The target is the energy-coupling factor transport system ATP-binding protein from Mariprofundus.

Target sequence: MNSDPLTDNSVLILRDAARSLEAAAGEIVLLIGEVGSGKSLWLKRLAGLASFPPQFTATIAGKPPGKEIGAVQMLFDHQPPLWLGQNIGEELSFGLKAMPSRHDLATALATWGVADLESDRDVATLNRLQSVRLRLAAMELSGPVIALLDNPSDALPEADAVTLRDDIAAWVKRSNTTVVVASNRWHDWQPAATQLWRVTAADFLPNREGRHE

Starting binder: MKKKKRTYTVRKKNEDGSKDYRLTEEELSEAFVKVIEKLKKRYPNILAIFKVDDKLVVVVEDDDGDEFAVIIHSKDGNFSVFRADSADDYLLN

The predicted pose of the binder on its target:
């Protein structure tokens, strides 16, 4: 039988018995919820790093969570960053099949506004904005279908947070990557979001009235 | 003459608890070995290596003496790398 066209166009599908939440390629989904609502836990579930409540099924890039290798990348909420490389070149190429050319590395750095960072510079010397930009540059080089961003700008001054939000929106537009953002500063993100998903630790709530009990 | 390959002590959970296995480079995969060797250069200690299905979890000690985990998914020449504060977050299934 023919597939539902809406289901065929979605890169992210989350279902329980009553409803389906779906995102197409090139969307920016903002997770909203009360304090302690489990936004980071839901990102980990979508990455295949934590189990779902038993009533849920999910499809990530056409596969169960964690089964489409390389399709999902996640930016974890850590300060200071959890570096995998010692220098910028190593961090940009960590996990890639082949070392990018110097030109490709320079292009990635310039695209993310950090063109003056030399490849051999120690990642420990980076400030907060430089650190997030480098991690996102590496993520773009890996080419995910879905990027999960856990508090990507929450530790930044407001002007930097707005700049980073705009840079991420531009990335989505040029790459058609789908982004799911969890942020405690949700007002910074709302202007870029194409959808809002309200969560608790065990459920996704419908966006009807917002105060439904 | 026998060719000596690198081996890795890899822990795997089963019904009776965790067991250690000694795996060769070929038994792990090129992608897993590449990431483990890069991590060895960056961090003073690798505390544990776990294998769960198509995932490898490498627990390392950072420069401050705190541990974190690196999760490597690899299949058919593709892979992704994740970072987590604790191994327990991703060994729960």
């Amino acid at each position: 039988m023919n597939s539902d066209p809406l289901t065929d166009n979605s890169v992210l599908i989350l279902r329980d018995a009553a409803r389906s939440l779906e995102a197409a390629a090139g969307e920016i989904v903002l997770l909203i919820g009360e304090v302690g609502s489990g936004k980071s836990l839901w990102l980990k579930r979508l990455a295949g790093l934590a189990s779902f409540p038993p009533q849920f099924t999910a499809t990530i890039a056409g596969k169960p969570p964690g089964k489409e290798i390389g399709a999902v990348q996640m930016l974890f909420d850590h300060q200071p960053p959890l570096w995998l490389g010692q220098n910028i070149g190593e961090e940009l190429s960590f996990g890639l099949k082949a070392m990018p050319s110097r030109h490709d590395l320079a292009t990635a750095l310039a695209t993310w506004g950090v063109a003056d960072l030399e490849s051999d510079r120690d990642v420990a010397t980076l400030n907060r904005l430089q650190s997030v930009r480098l991690r996102l540059a590496a993520m773009e080089l890996s080419g995910p279908v879905i990027a999960l961003l856990d508090n990507p700008s929450d530790a930044l001054p407001e002007a930097d947070a707005v700049t980073l939000r705009d840079d991420i929106a531009a990335w989505v537009k040029r790459s058609n990557t789908t982004v799911v953002v969890a942020s405690n500063r949700w007002h910074d993100w709302q202007p870029a979001a194409t959808q809002l998903w309200r969560v608790t630790a065990a459920d996704f709530l419908p966006n009807r009235e917002g105060r439904h009990e | 003459m026998k060719k000596k390959k690198r081996t890795y002590t890899v822990r795997k959970k089963n019904e009776d608890g965790s067991k250690d296995y000694r795996l060769t480079e070929e038994e792990l995969s090129e992608a897993f070995v590449k990431v483990i060797e890069k991590l060895k250069k960056r961090y003073p200690n690798i505390l544990a290596i776990f294998k769960v299905d198509d995932k490898l979890v490498v627990v390392v000690e950072d420069d401050d003496g705190d541990e974190f985990a690196v999760i490597i998914h690899s299949k058919d020449g593709n892979f992704s790398v994740f970072r987590a504060d604790s191994a327990d977050d991703y060994l729960l299934n």

All structures and binding outcomes here are computer predictions, not measurements.

## Variant 1

Problem: Is predicted binding worse or better with the binder changes S80A and R83K?

Solution: Worse, so the starting design stays the reference. Binder S80 only grazes the target, but R83 forms a salt bridge with target E91, hydrogen-bonds to the L82 backbone and lies against L82 and L84. Lysine keeps the charge but lacks arginine's broad hydrogen-bonding tip, which may matter. The variant has no reliable placement, and neither change can be singled out.

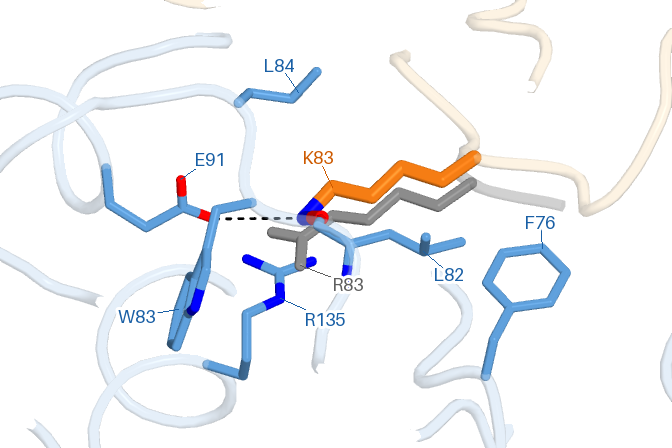
R83K near target L82, L84 and E91, with the old side chain gray, the new one orange and target residues blue. Here and below, any dashes link polar atoms that lie close in one sampled model; the text counts only contacts that most of the models share.

## Variant 2

Problem: Classify the predicted effect of L39K with F82N on binding as increased, decreased or unchanged.

Solution: Greatly decreased. Binder L39, in the first helix, rests on target F94, while strand residue F82 covers target L49, V72, Q73, M74 and F76. Putting polar side chains against these largely oily surfaces probably explains why the model cannot dock the variant convincingly.

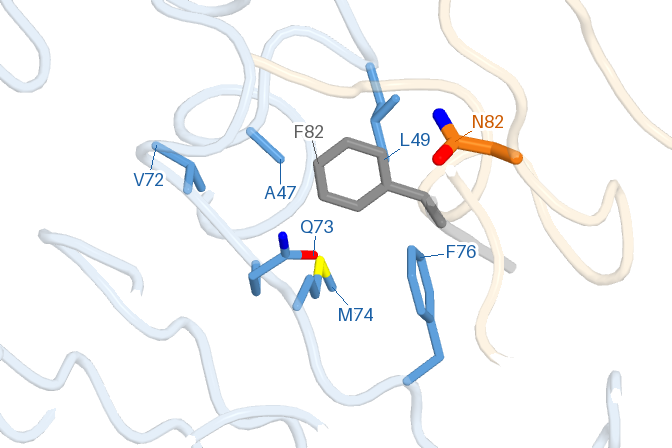
F82N laid onto the earlier pose, among target L49, V72, M74 and F76.

## Variant 3

Problem: Going by the prediction, would I regret ordering L39I with R42S?

Solution: Probably; expected binding is much worse, with no dependable pose. Binder R42 lies along target L84, G85 and Q86 and hydrogen-bonds to the G85 backbone, a reach serine is unlikely to match. Isoleucine at 39 stays hydrophobic but presents a different shape to target F94.

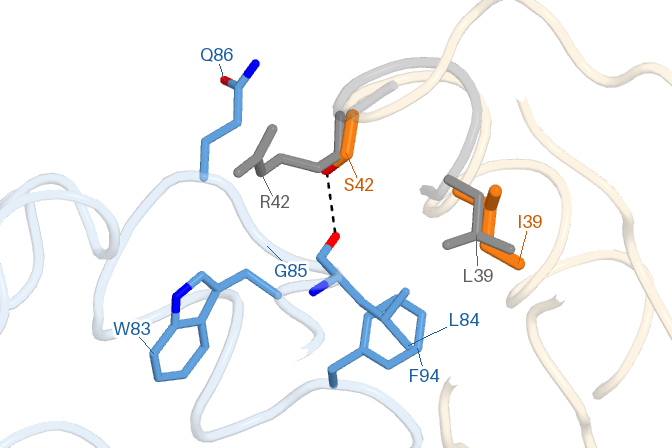
R42S and L39I beside target L84, G85, Q86 and F94.

## Variant 4

Problem: Would L39F with K55A tighten or loosen the modelled grip on the target?

Solution: Loosen it considerably. Binder K55 has no lasting target contact, so suspicion falls on L39F, whose ring may crowd target F94 where leucine fits. Without a trustworthy pose, that remains an inference.

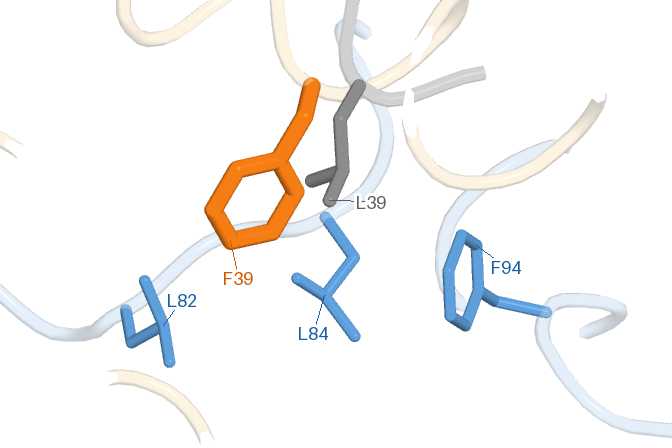
L39F near target L82, L84 and F94.

## Variant 5

Problem: What is the expected binding outcome of L39I with Y43F?

Solution: Probably much diminished binding, and the placement is uncertain. Binder loop residue Y43 hydrogen-bonds to the backbone of target W83, and phenylalanine lacks the hydroxyl for that job. The binder's contact with target F94 is altered too, so either change could be responsible.

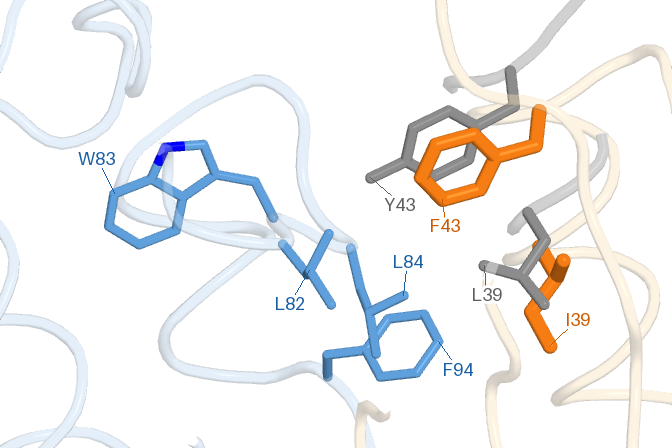
Y43F and L39I near target W83, L84 and F94.

## Variant 6

Problem: State whether K41R with F82Y is predicted to be favourable or unfavourable for binding.

Solution: Unfavourable. Binder K41 makes no regular contact with the target. F82Y keeps the ring but brings a hydroxyl to the patch around target L49, V72 and M74, where it may lack room or a partner. No clear pose emerges to confirm this.

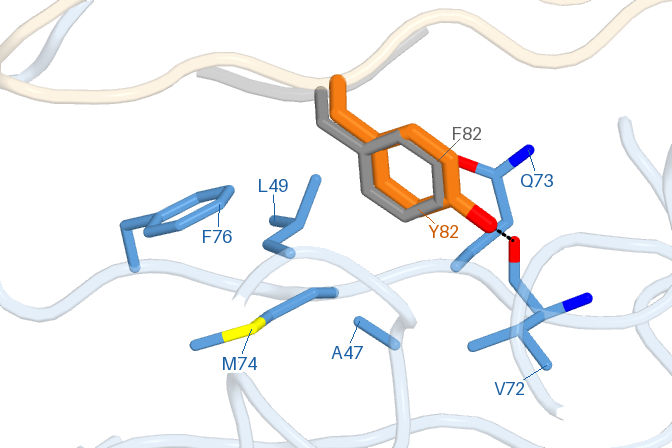
F82Y among target A47, L49, V72, M74 and F76.

## Variant 7

Problem: Is computed binding worse or better with D54V and F79S?

Solution: Worse, and the model settles on no firm arrangement. Binder loop residue D54 has no consistent target partner, whereas strand residue F79 leans on target G95 and L96. Shrinking that ring to serine plausibly removes useful nonpolar contact.

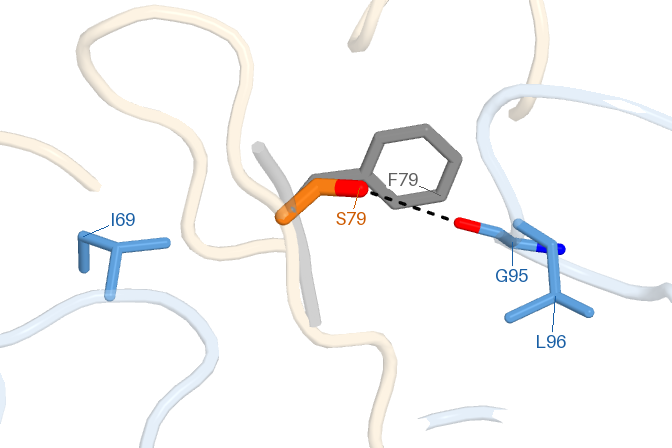
F79S near target I69, G95 and L96.

## Variant 8

Problem: Do D85Y and Y90W leave predicted binding increased, decreased or unchanged?

Solution: About unchanged, so neither is kept. Binder loop position 85 trades its hydrogen bond and packing with target H78 for contact with F76. In the second helix, W90 only brushes target L49, on which Y90 rests. Binder K34 and R42 also lose backbone hydrogen bonds to target K97 and G85. The new aromatic contact may offset these losses.

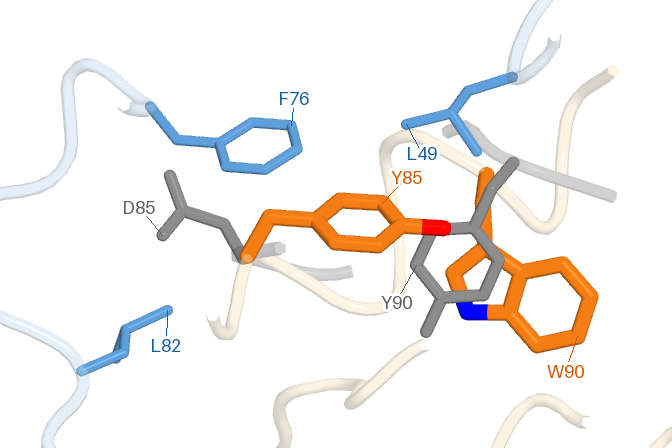
D85Y and Y90W near target L49, F76 and L82, with the old binder laid onto the new pose.

## Variant 9

Problem: Is V70I with R83K an order I'd regret, judging by modelled binding?

Solution: Probably; it is predicted to bind far worse and has no credible pose. Binder V70 and R83 both touch target L84. Isoleucine may overfill that shared space, while lysine may not reproduce arginine's bonds to target E91 and L82.

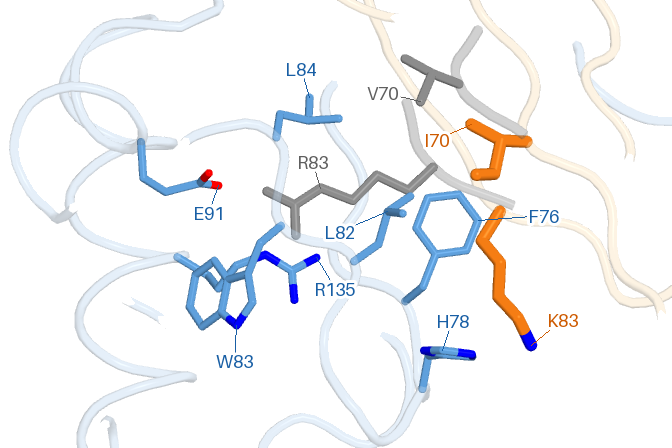
R83K and V70I around target L82, L84 and E91.

## Variant 10

Problem: Are Y43F and N78V expected to tighten or loosen the grip?

Solution: Loosen it sharply, leaving the binder's position in doubt. Binder N78, on a strand, touches target I69 and hydrogen-bonds to K97, while Y43 bonds to the target W83 backbone. Neither replacement side chain can hydrogen-bond, a plausible cause of the drop.

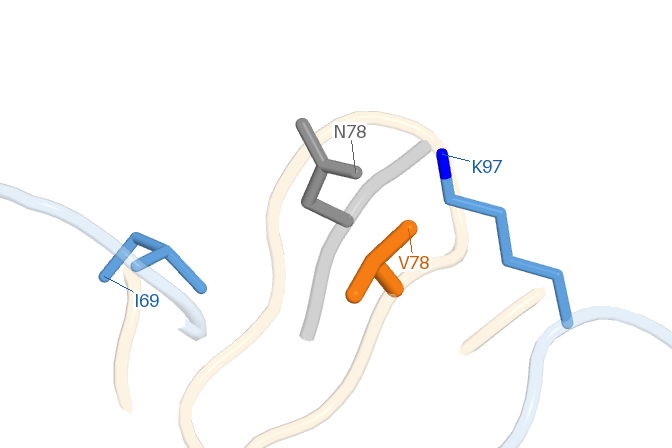
N78V laid onto the earlier pose, beside target I69 and K97.

## Variant 11

Problem: What binding outcome is expected from V35Y with D85P?

Solution: Probably much improved binding, and this variant becomes the reference. In the first helix, binder Y35 keeps valine's contact with target F94 and adds a hydrogen bond to the L96 backbone. P85 gives up aspartate's hydrogen bond to target H78 but nestles against F76, H78 and L82. Its compact, nonpolar ring seems suited to that surface and may stiffen the loop.

Elsewhere, binder K38 and the G77 backbone gain hydrogen bonds to the target's F94 backbone and K97 respectively, and F82 reaches target A47. Binder R42 leaves target G85, and N78 loses its bond to K97. The two changes share the credit.

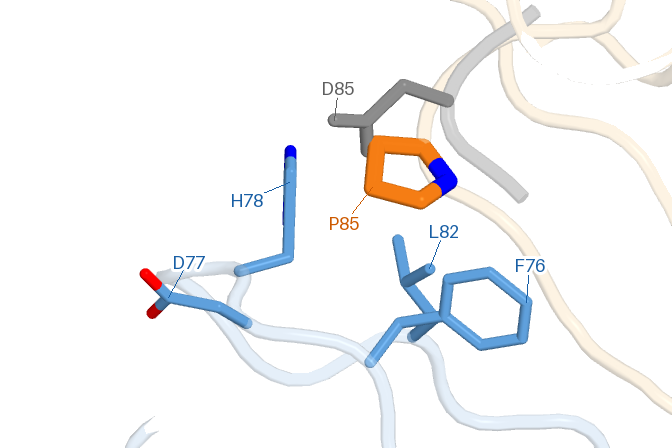
D85P beside target F76, H78 and L82.

## Variant 12

Problem: State whether the prediction for R42K with Y43K is favourable or unfavourable.

Solution: Strongly unfavourable. In the new reference, binder R42 touches and hydrogen-bonds to target Q86, and Y43 still bonds to the W83 backbone. Lysines can donate hydrogen bonds, but their shapes may not suit these partners. The model finds no convincing fit.

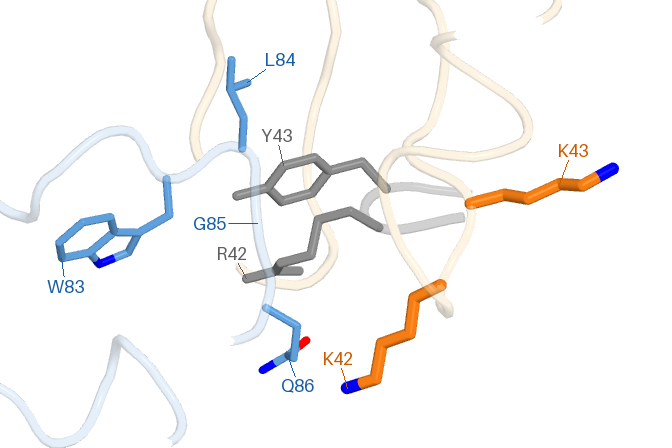
R42K and Y43K laid onto the earlier pose, near target W83, L84 and Q86.

## Variant 13

Problem: Is binding predicted to be worse or better with R42Q and S74L?

Solution: Far worse, with the pose unresolved. Glutamine is shorter than binder R42 and may lose its hold on target Q86. Strand residue S74 only skims target I69, and leucine could be too bulky there.

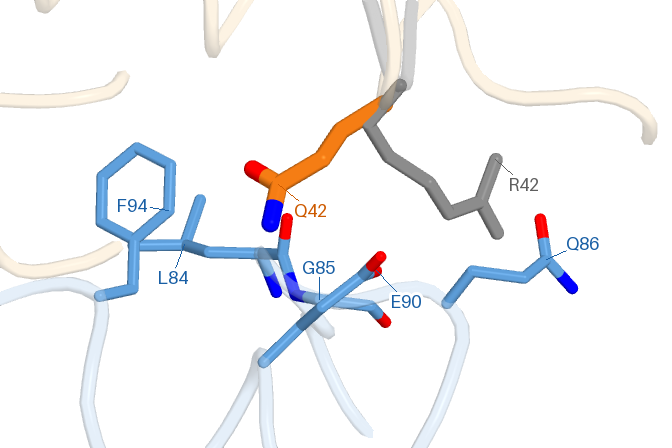
R42Q laid onto the earlier pose, near target G85, Q86 and E90.

## Variant 14

Problem: Classify the computed effect of N78K with V81I on binding: increased, decreased or unchanged?

Solution: Increased, and both changes enter the reference. Binder K78 keeps the contact with target I69 and adds a salt bridge to E68, although it also approaches the positive K63. On the same strand, V81 only grazes target Q73 and L84, whereas the larger I81 reaches F94 and its backbone hydrogen-bonds to Q73. Binder D89 gains contact with target A50, and Y90 forms a backbone hydrogen bond with L49. Charge pairing and fuller packing may both contribute.

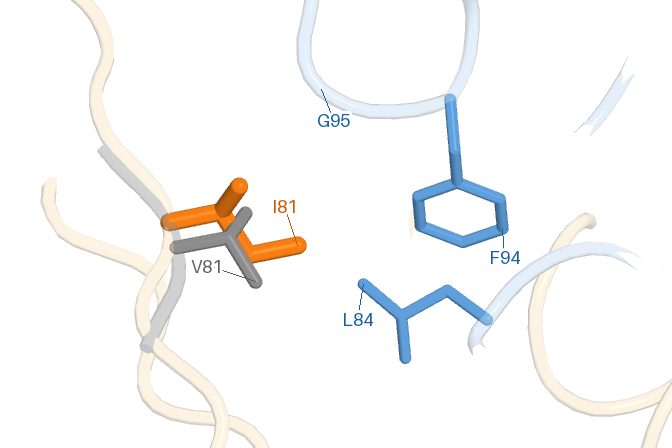
V81I near target L84, F94 and G95.

## Variant 15

Problem: Would the predictions make me regret ordering Y43M with R83I?

Solution: Probably; modelled binding falls steeply. Binder M43 touches target L84 but loses the hydrogen bond to W83. I83 still meets target L82 and L84, yet forfeits the E91 salt bridge and the L82 backbone bond. Binder R42 also loses its bond to target Q86. Nonpolar contact apparently cannot replace these polar links, even with the like charge removed from beside target R135.

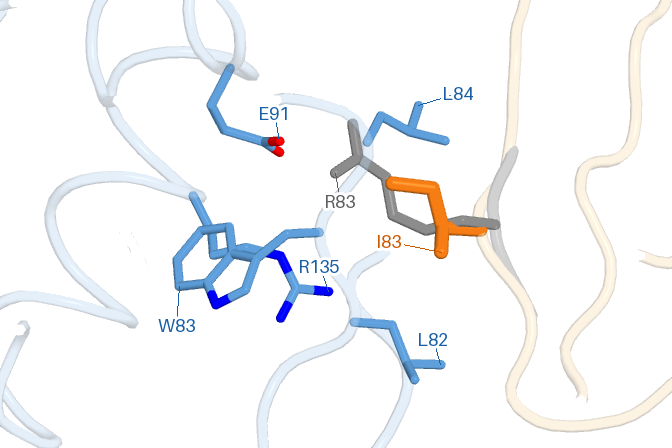
R83I among target L82, L84, E91 and R135.

## Variant 16

Problem: Would L39I with R83D tighten or loosen the predicted grip?

Solution: Loosen it greatly. Binder D83 forms a salt bridge with target R135 but loses the links to E91 and the L82 backbone. I39 hardly reaches target F94, the binder shifts, and its R42 and F68 lose their respective links to target Q86 and L84. The new charge pair seems not to cover these combined losses.

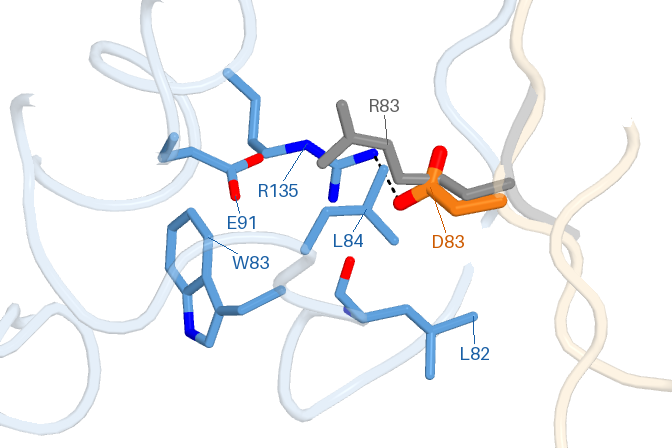
R83D among target L82, L84, E91 and R135.

## Variant 17

Problem: What is the expected effect of Y43H with K78I on binding?

Solution: Probably greatly diminished binding, without a reliable pose. Isoleucine cannot keep binder K78's salt bridge to target E68, and histidine may be too short to make Y43's bond to the target W83 backbone.

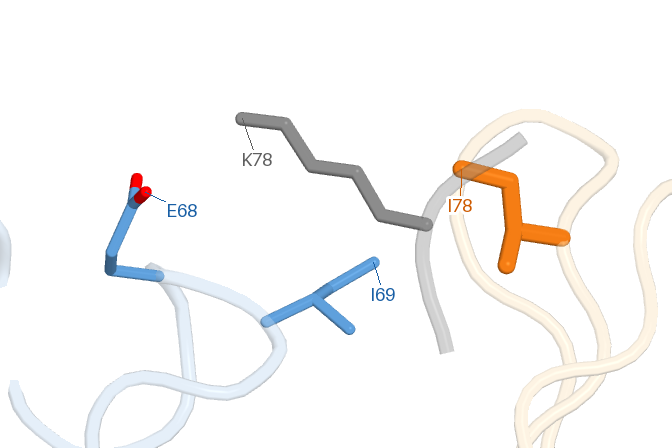
K78I laid onto the earlier pose, beside target E68 and I69.

## Variant 18

Problem: Is Y35V with P85V favourable or unfavourable for predicted binding?

Solution: Very unfavourable. Back to valine, binder position 35 still touches target F94 but loses its hydrogen bond to L96. V85 contacts only target H78, giving up F76 and L82. Binder R42 and G77 lose their bonds to target Q86 and K97, though S80 gains one to the G70 backbone. This supports the value of Y35 and P85 together, without separating them.

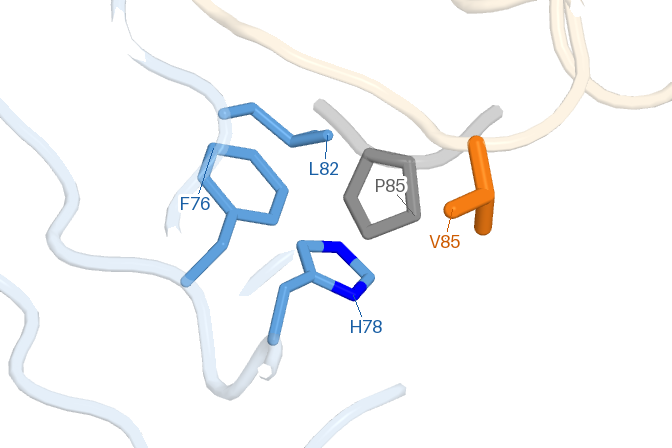
P85V beside target F76, H78 and L82.

## What the predictions favour

The best design is variant 14, carrying V35Y, N78K, V81I and D85P. It has a confidently modelled interface and is predicted to bind far better than the start.

Final binder: MKKKKRTYTVRKKNEDGSKDYRLTEEELSEAFVKYIEKLKKRYPNILAIFKVDDKLVVVVEDDDGDEFAVIIHSKDGKFSIFRAPSADDYLLN

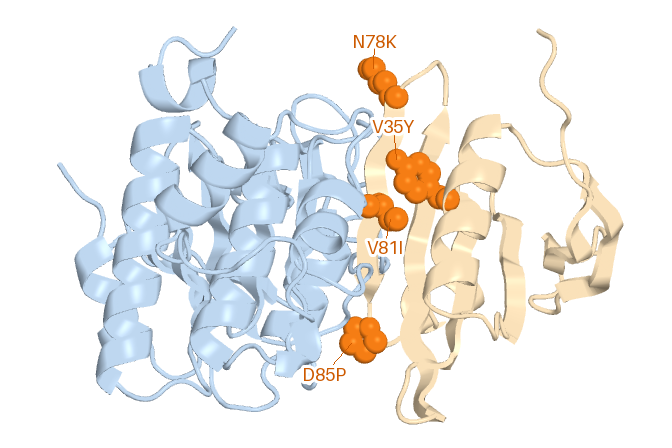
The final complex, with the target pale blue, the binder pale orange and side chains that differ from the start as orange spheres.

The predictions favour closely fitted nonpolar contacts, although paired changes make each residue's role an inference. Binder Y35, L39 and I81 meet target F94, and F79 lies beside it on G95. Binder F82 covers the patch around target L49, V72 and M74, F68 and V70 meet L84, and P85 sits against F76, H78 and L82.

Around these, the predictions favour long polar side chains that reach specific partners. Binder Y35 and Y43 bond to the backbones of target L96 and W83, R42 to Q86, K78 to E68, and R83 to E91 and the L82 backbone.

Predicted binding falls in every variant that replaces binder L39, R42, Y43, F82 or R83, even conservatively. The modelling therefore argues against polar substitutes at 39, 79 or 82, against removing the hydroxyl at 43, and against trading either arginine for another residue, even lysine.